# Designing an antibody Fv against a bifunctional nuclease family protein

The target is a bifunctional nuclease family protein from Bacillota.

Target sequence: MVQVTIERVGLDSTTDQGVIILADLSKTTIIPIWVRTLEASAIALPLQGVVPPRPLTHDLLLEVIKKLGAKVVMVLIRELKDEVFYASLVLDVDGEREEIDCRPSDAMALALRAEAPIYVADSVIMEAGIPAEDSQIQ

Starting heavy and light chains, each numbered sequentially: VH: QVQLQQWGAGLLKPSETLSLTCAVYGGTLILLYWSWIRQPPGKGLEWIGEIDQGGKTSYNPSLKSRVTMSVDTSKNQFSLKVSSVTAADTAVYFCARDLFGFGGLEVWGKGTTVTVSS VL: QSVLTQPPSASGTPGQRVSISCSGSSSNSRFWFVWWYQQLPGTAPKLLIFFNNKRPSGVPDRFSGSKSGTSASLAISGLRSEDEADYYCAASESGFSTVVFGTGTKVTVL

Backbone model:
């Protein structure tokens, strides 16, 4: 699996389209993930440093995780199947790892708030990754 | 429907600072990117830079030393300053909303003609 | 500096198909997504195609985009007199932080 960062989040509420652009740490490959605007907005707010006046759903969810004594260890975008991306939220619960199936948007929204690393499986990179074309010398 | 209105001084002398403002109307989202683009007379488009709602900027490397952008979220406005202008800065200046990032400029202002005289 | 090269002009008669190329140099080899803009005389540009081949709401389906490698193309099928305009491609570079416009193509309807 490869660690990634969220480079950009674009959204258009009039067409209900959003895109999350992931890149590996060397920025030689990107992975675009198309989502709806509500999913994109949950990621865009913390990424742009926007703090809402009241905690939103993902803020509350992280607080519940913490209050139950768990920690967000990492998130993994593990599979692309029939044009749908699947993700895992990986928690530490009393020293044991727990894996929860979720949407990539929810996983990334939590990862940003928890400051947890985001990973993408090699199979997802091979299927959906877009390498820098002609990034070599000319 | 989102609309952009832009204003600023259109006639400058060399060494002055260009200052333009763009106001956003009809939109309810604050999660977008805002850009400035210019077009010299009879020439093509040149991207100047962009700014997000948090004030993070990206500038055209050839202009970066002279360009400052800012956002005022309370007024739903964003601004461009270009210092030390010359005749080469004579152009029509456009503001635009960058909807998808990476230059997806879906909504444009009508443009402001800026002339730098001798 | 990155350069996106377009032919300076293209022409056709009403009803014909016109294609406009947009080519990156080897210094542009890192661009992944191409946008296309239409600029009618005396007006601001209008977004025509985003993410290589997608149309915004309100853009007729006679406009289509494609990308293969470092080369992109805008096609106008069923050419109409109102399509007479300047057309620009654009792409990102430098780790997705900057935008470069193409050199522009003037389309003339004969």
């Amino acid at each position: 699996m490869v660690q990634v960062t969220i480079e950009r989040v674009g959204l258009d509420s009039t067409t209900d389209q959003g895109v999350i652009i992931l890149a590996d740490l060397s920025k030689t490959t990107i992975i675009p993930i198309w989502v709806r605007t509500l999913e994109a907005s949950a990621i865009a707010l913390p990424l742009q440093g926007v703090v809402p006046p009241r905690p939103l759903t993902h803020d509350l969810l992280l607080e519940v995780i913490k209050k139950l004594g768990a920690k967000v260890v990492m998130v993994l975008i593990r599979e692309l199947k029939d044009e749908v991306f699947y993700a895992s939220l990986v928690l530490d619960v009393d020293g044991e790892r727990e894996e929860i199936d979720c949407r990539p948007s929810d996983a990334m929204a939590l990862a940003l708030r928890a400051e947890a690393p985001i990973y993408v499986a090699d199979s997802v990179i091979m299927e959906a990754g877009i390498p820098a074309e002609d990034s070599q010398i000319q | 429907q989102v609309q952009l209105q832009q204003w600023g001084a259109g006639l400058l002398k060399p060494s002055e600072t260009l200052s333009l403002t763009c106001a956003v109307y009809g939109g309810t989202l604050i999660l977008l990117y805002w850009s400035w683009i210019r077009q010299p007379p009879g020439k093509g488009l040149e991207w100047i830079g962009e700014i997000d709602q948090g004030g993070k900027t990206s500038y055209n490397p050839s202009l970066k030393s002279r360009v400052t952008m800012s956002v005022d979220t309370s007024k739903n406005q964003f601004s461009l300053k270009v210092s030390s202008v010359t005749a080469a800065d004579t152009a029509v200046y456009f503001c635009a909303r960058d909807l998808f990032g990476f230059g997806g400029l879906e909504v444009w202002g009508k443009g402001t003609t800026v002339t730098v005289s001798s | 500096q990155s350069v996106l090269t377009q032919p300076p002009s293209a022409s056709g008669t009403p009803g014909q198909r016109v294609s406009i190329s947009c080519s990156g140099s080897s210094s542009n080899s890192r661009f992944w997504f191409v946008w296309w803009y239409q600029q009618l005389p005396g007006t601001a540009p209008k977004l025509l195609i985003f993410f290589n081949n997608k149309r915004p709401s309100g853009v007729p389906d006679r406009f289509s985009g494609s990308k293969s490698g470092t080369s992109a193309s805008l096609a106008i099928s069923g050419l109409r007199s109102e399509d007479e305009a300047d057309y620009y491609c654009a792409a990102s570079e430098s780790g997705f932080s900057t935008v470069v416009f193409g050199t522009g193509t003037k389309v003339t309807v004969l």

All structures and binding outcomes here are computed predictions, and none comes from an experiment.

## 1. Heavy D52→Q

Problem: Heavy D52, in CDR-H2, rests against target Q48. What happens with a longer, neutral glutamine?

Solution: Predicted binding is unchanged, and the starting design remains the parent sequence. Glutamine adds a hydrogen bond to target Q48, which may only replace one made with water.

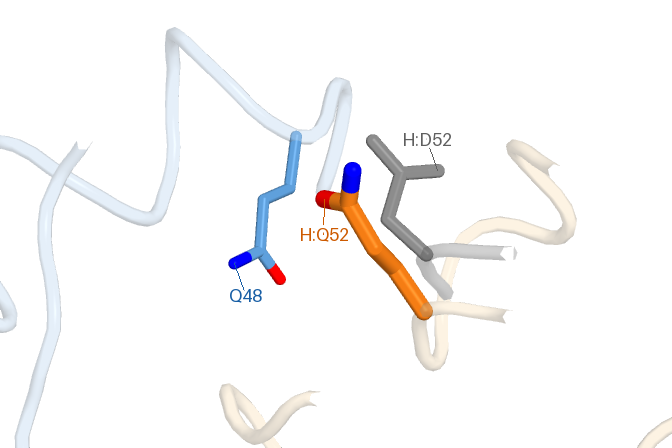
Heavy D52→Q beside target Q48, with the old side chain gray, the new one orange and the target blue. These views use one predicted model apiece and draw its polar contacts as dashes; the text counts only contacts that most of the models share.

## 2. Light S97→D

Problem: Light S97, in CDR-L3, only grazes target R8. Does a negative charge here matter?

Solution: The candidate ranks about level, so serine stays. Aspartate also remains at the fringe of target R8 and forms no salt bridge.

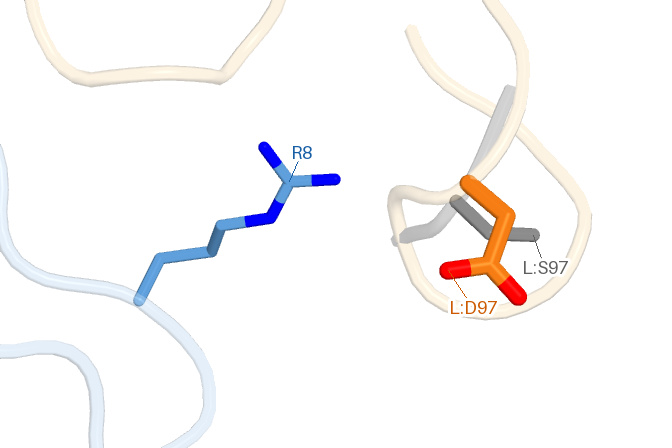
Light S97→D near target R8.

## 3. Light R30→G

Problem: Light R30, in CDR-L1, hydrogen-bonds to the backbone of target K27 and pairs backbone to backbone with target E133. What if its side chain goes?

Solution: Predicted binding holds steady, and the mutation is not kept. Glycine loses both bonds and just brushes target D134, suggesting that they contribute little.

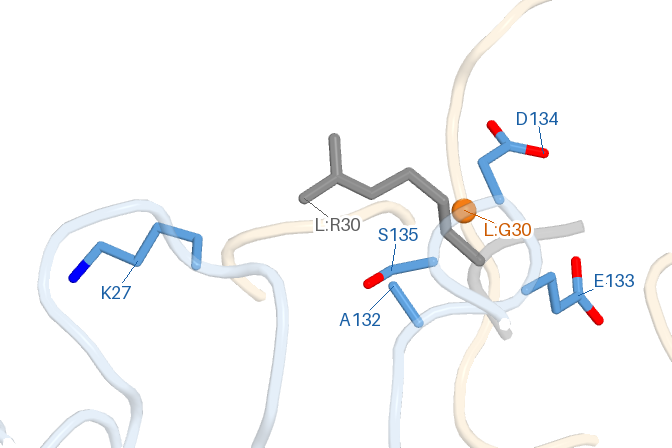
Light R30→G with target K27, E133 and D134.

## 4. Light R30→Y

Problem: Suppose the same arginine, bonded to target K27 and E133, becomes tyrosine. How does a ring fare?

Solution: The ranking hardly moves, and arginine remains. Tyrosine lies against target A132, while light K67 loses its salt bridge to target E133. The position appears tolerant.

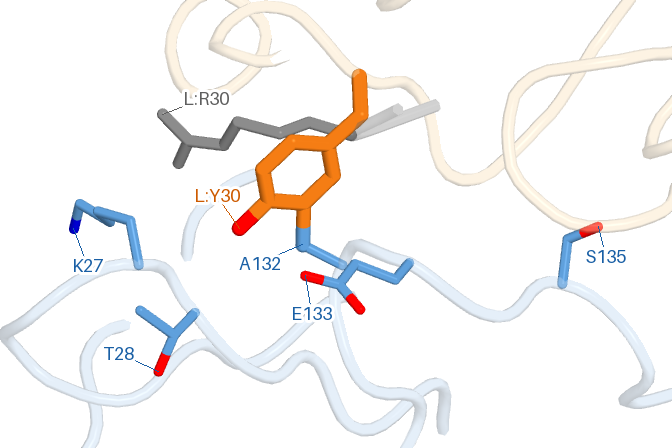
Light R30→Y with target K27, A132 and E133.

## 5. Heavy Q53→S

Problem: Heavy Q53, in CDR-H2, makes only glancing contact with target Q48. What does the shorter serine do?

Solution: Predicted binding is greatly improved, and this becomes the parent sequence. Serine hydrogen-bonds to target Q48 and heavy L31 reaches target V50, although light-chain contacts with target E133 and D134 are lost. The heavy loops may now sit better against the helix carrying target Q48.

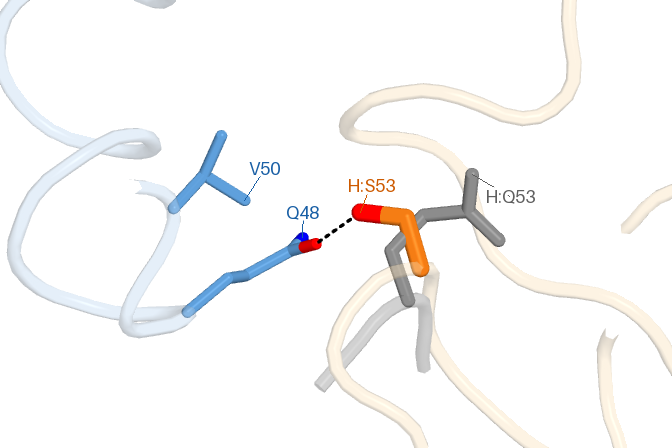
Heavy Q53→S with target Q48 and V50.

## 6. Heavy F100→T

Problem: Heavy F100, in CDR-H3, lies across target G10, L11, D12, V19 and W34. What follows from a small, polar threonine?

Solution: The candidate ranks lower and is dropped. Threonine scarcely reaches target V9 and G10. New backbone hydrogen bonds elsewhere, including heavy L99 to target L11, apparently cannot replace the ring's broad packing.

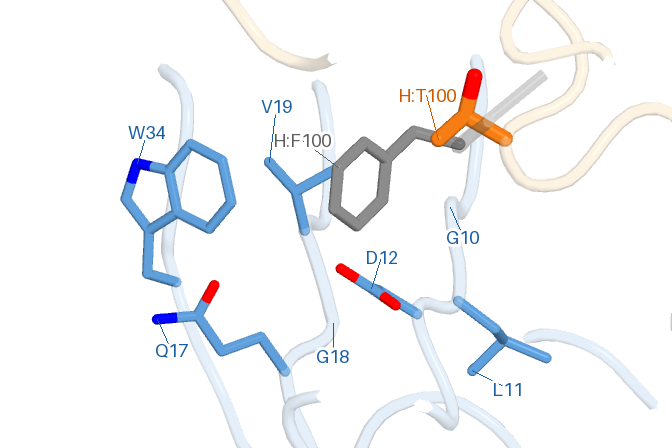
Heavy F100→T with target G10, L11, D12, V19 and W34.

## 7. Heavy F102→L

Problem: Heavy F102, also in CDR-H3, contacts target R8, V19 and I21. How does leucine compare?

Solution: It ranks higher and joins the parent sequence. Leucine keeps the contact with target R8 but adds none, so contacts do not explain the gain. Perhaps a smaller hydrophobic group fits these strands more comfortably.

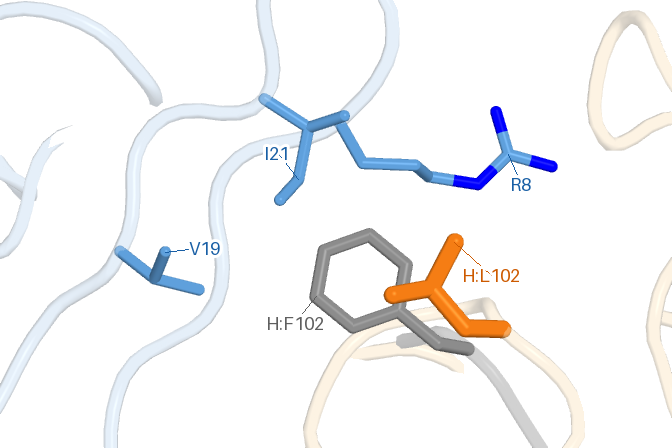
Heavy F102→L with target R8, V19 and I21.

## 8. Heavy G101→T

Problem: Neighboring heavy G101 hydrogen-bonds to target R8 through its backbone. What comes of adding threonine's branched side chain?

Solution: Predicted binding is reduced, so glycine stays. Threonine leans on target R8, but the hydrogen bond disappears. Despite contacts gained elsewhere, a side chain here may crowd or strain the loop.

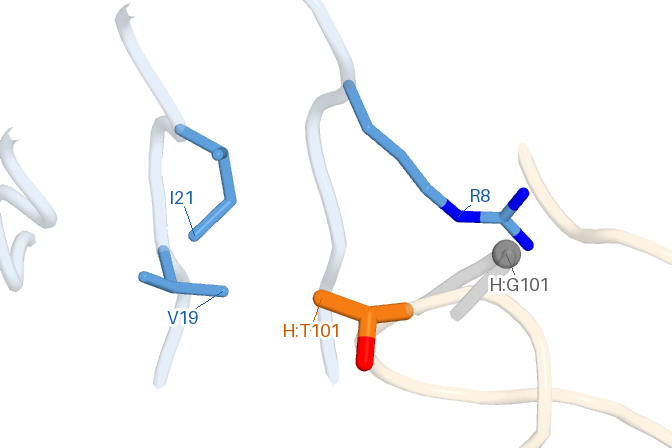
Heavy G101→T with target R8, V19 and I21.

## 9. Heavy L31→G

Problem: Heavy L31, in CDR-H1, touches target S41, A44, L45 and V50, and its backbone bonds to target Q48. Where does glycine rank?

Solution: Far lower, and leucine is retained. Glycine keeps the backbone bond but none of the packing, and heavy S53 loses its own backbone bond to target Q48. This largely nonpolar helix face probably needs hydrophobic cover.

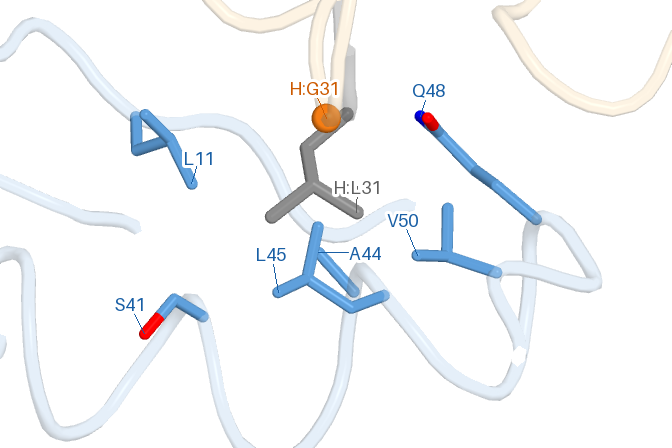
Heavy L31→G with target S41, A44, L45, Q48 and V50.

## 10. Light R30→S

Problem: Light R30 now bonds to the backbone of target S26 and K27 and touches target A132. Does serine make a difference?

Solution: Predicted binding is essentially unchanged, and the parent sequence stands. Serine makes no lasting target contact, again suggesting that the arginine is dispensable.

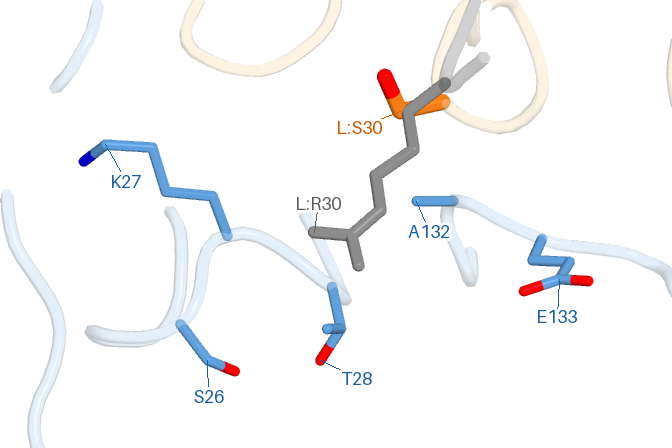
Light R30→S with target S26, K27 and A132.

## 11. Heavy L32→E

Problem: Heavy L32, in CDR-H1, sits against target L11. What happens when it becomes a charged glutamate?

Solution: Predicted binding is improved, and the mutation is carried forward. Glutamate still touches target L11 and hydrogen-bonds to both backbone and side chain of target S13. Heavy R97 also gains a salt bridge to target D12. These gains seem to outweigh placing another negative charge near that aspartate.

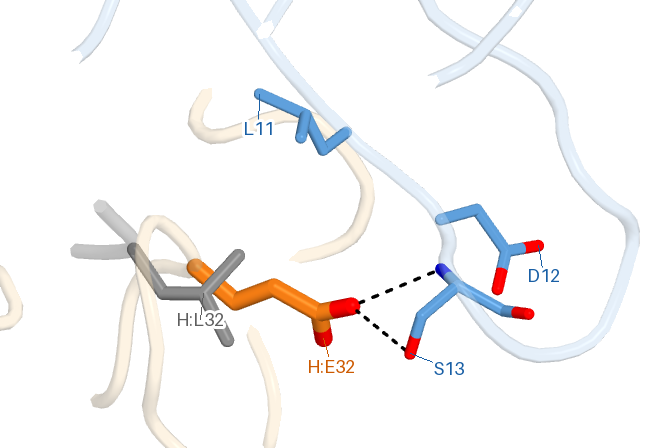
Heavy L32→E with target L11, D12 and S13.

## 12. Heavy D52→N

Problem: Heavy D52 still adjoins target Q48. What does asparagine, similar in shape but uncharged, change?

Solution: The two rank alike, so aspartate stays. Asparagine makes the same contact. As with glutamine, losing the charge seems unimportant.

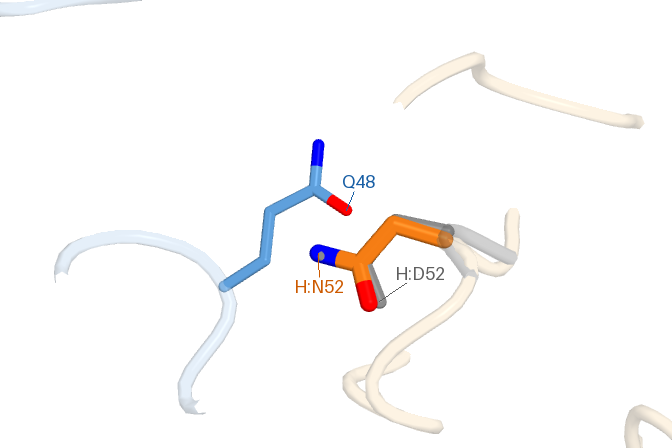
Heavy D52→N beside target Q48.

## 13. Heavy S53→Y

Problem: Heavy S53 hydrogen-bonds to target Q48 through both backbone and side chain. How does a bulky tyrosine fare?

Solution: Predicted binding stays about the same, and serine is kept. Tyrosine loses the side-chain bond, retains the backbone one and meets target V50, while the heavy G54 backbone also bonds to target Q48. Small size alone is therefore unlikely to explain serine's advantage over glutamine.

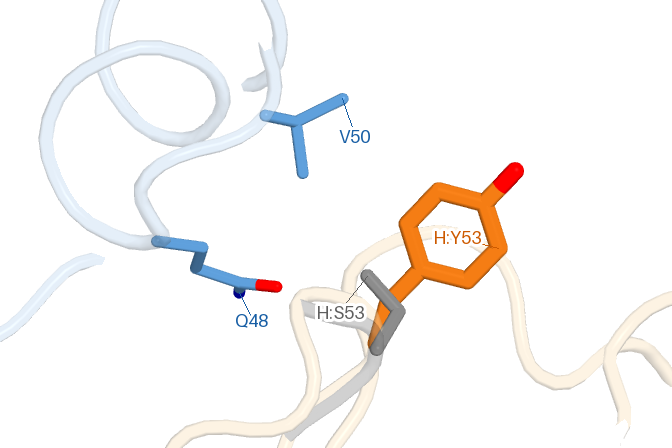
Heavy S53→Y with target Q48 and V50.

## 14. Heavy G101→S

Problem: Return to heavy G101 and its backbone bond to target R8. What about serine, which is smaller than threonine?

Solution: Predicted binding is sharply reduced, and the candidate is set aside. The bond survives, but heavy Y33 loses its hydrogen bond to the target V9 backbone. Both substitutions suggest a loop shape that suits glycine, though the contacts do not clearly explain why serine costs so much.

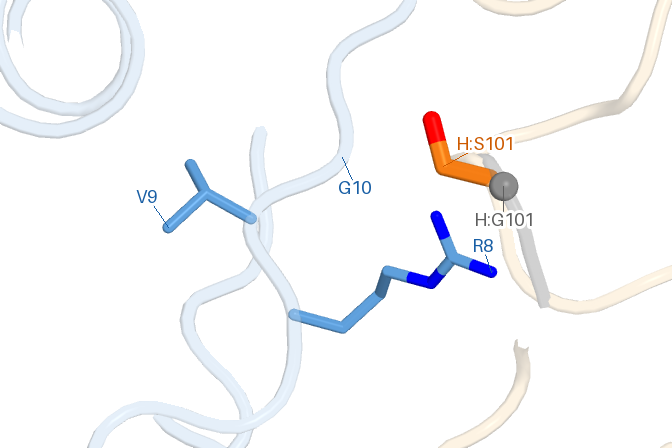
Heavy G101→S with target R8, V9 and G10.

## 15. Heavy L102→R

Problem: In the current parent sequence, heavy L102 nestles against target R8 and I21. What does a long, positive arginine do?

Solution: This candidate ranks far lower, so leucine remains. Arginine lies against the like-charged target R8, the antibody shifts, and heavy L31 and E32 lose contact with target L11. Heavy E32 also loses its bond to the target S13 backbone. Charge repulsion is the likely cause.

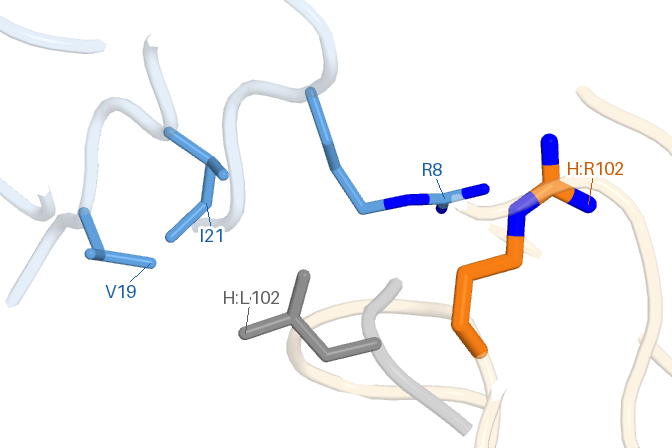
Heavy L102→R with target R8, V19 and I21.

## 16. Heavy E50→Q

Problem: Heavy E50, in CDR-H2, forms a salt bridge with target R8. What if glutamine removes the charge?

Solution: No real change in predicted binding follows, and glutamate stays. Glutamine and heavy Y33 both hydrogen-bond to target R8, plausibly compensating for the bridge.

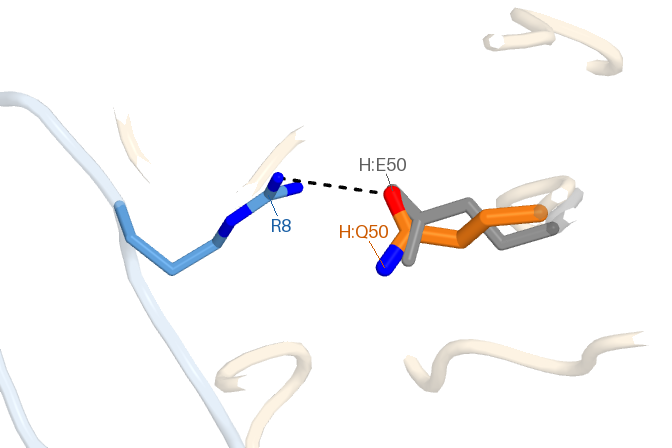
Heavy E50→Q beside target R8.

## 17. Heavy F100→Y

Problem: Heavy F100 now covers target G10, L11, D12, Q17, V19 and W34. Does adding a hydroxyl alter the ranking?

Solution: The candidate ranks alongside the parent sequence and is not adopted. Tyrosine preserves the packing and hydrogen-bonds to target Q17. Taken with the threonine result, this suggests that the ring is what counts.

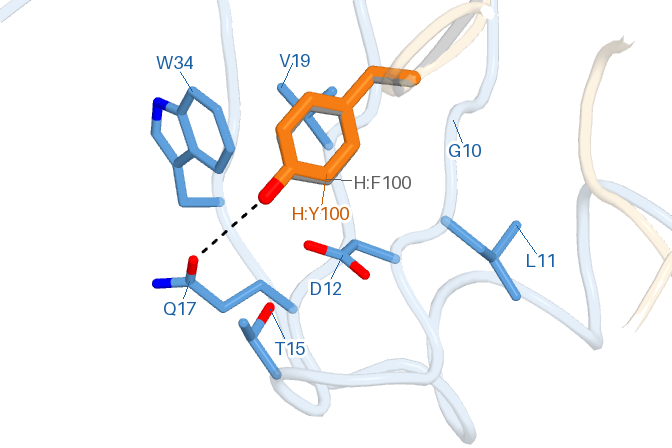
Heavy F100→Y with target G10, L11, D12, Q17, V19 and W34.

## What this target wants from a binder

The best design carries heavy L32→E + heavy Q53→S + heavy F102→L, and its predicted binding is greatly improved over the start.

Final sequence: VH: QVQLQQWGAGLLKPSETLSLTCAVYGGTLILEYWSWIRQPPGKGLEWIGEIDSGGKTSYNPSLKSRVTMSVDTSKNQFSLKVSSVTAADTAVYFCARDLFGLGGLEVWGKGTTVTVSS VL: QSVLTQPPSASGTPGQRVSISCSGSSSNSRFWFVWWYQQLPGTAPKLLIFFNNKRPSGVPDRFSGSKSGTSASLAISGLRSEDEADYYCAASESGFSTVVFGTGTKVTVL

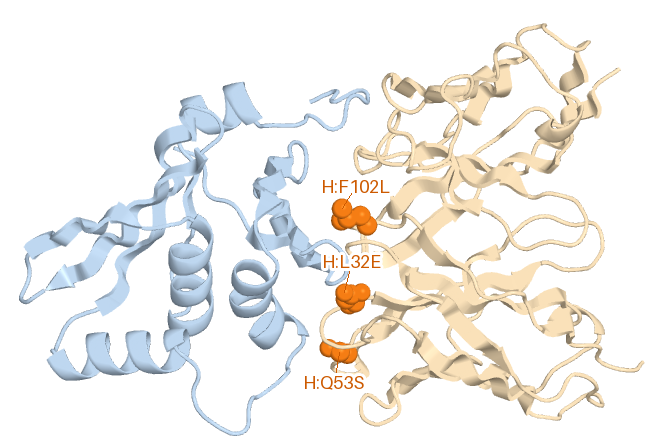
The final complex, with the target pale blue, the binder pale orange and side chains that differ from the start as orange spheres.

The predictions favor an interface carried by the heavy chain. For packing, they prefer leucine at heavy 31 against the target helix, an aromatic ring at heavy 100 across the strands, and leucine over phenylalanine at heavy 102 beside target R8 and I21. Heavy 101 does best as glycine.

Among polar contacts, they favor glutamate at heavy 32 reaching target S13, and serine or tyrosine at heavy 53 with a backbone bond to target Q48. Heavy 50, heavy 52, light 30 and light 97 tolerate the substitutions tried, and an extra hydrogen bond does not by itself ensure a higher rank.

The predictions argue against stripping the large side chains from heavy 31 or 100, adding one at heavy 101, or placing a positive charge at heavy 102 next to target R8.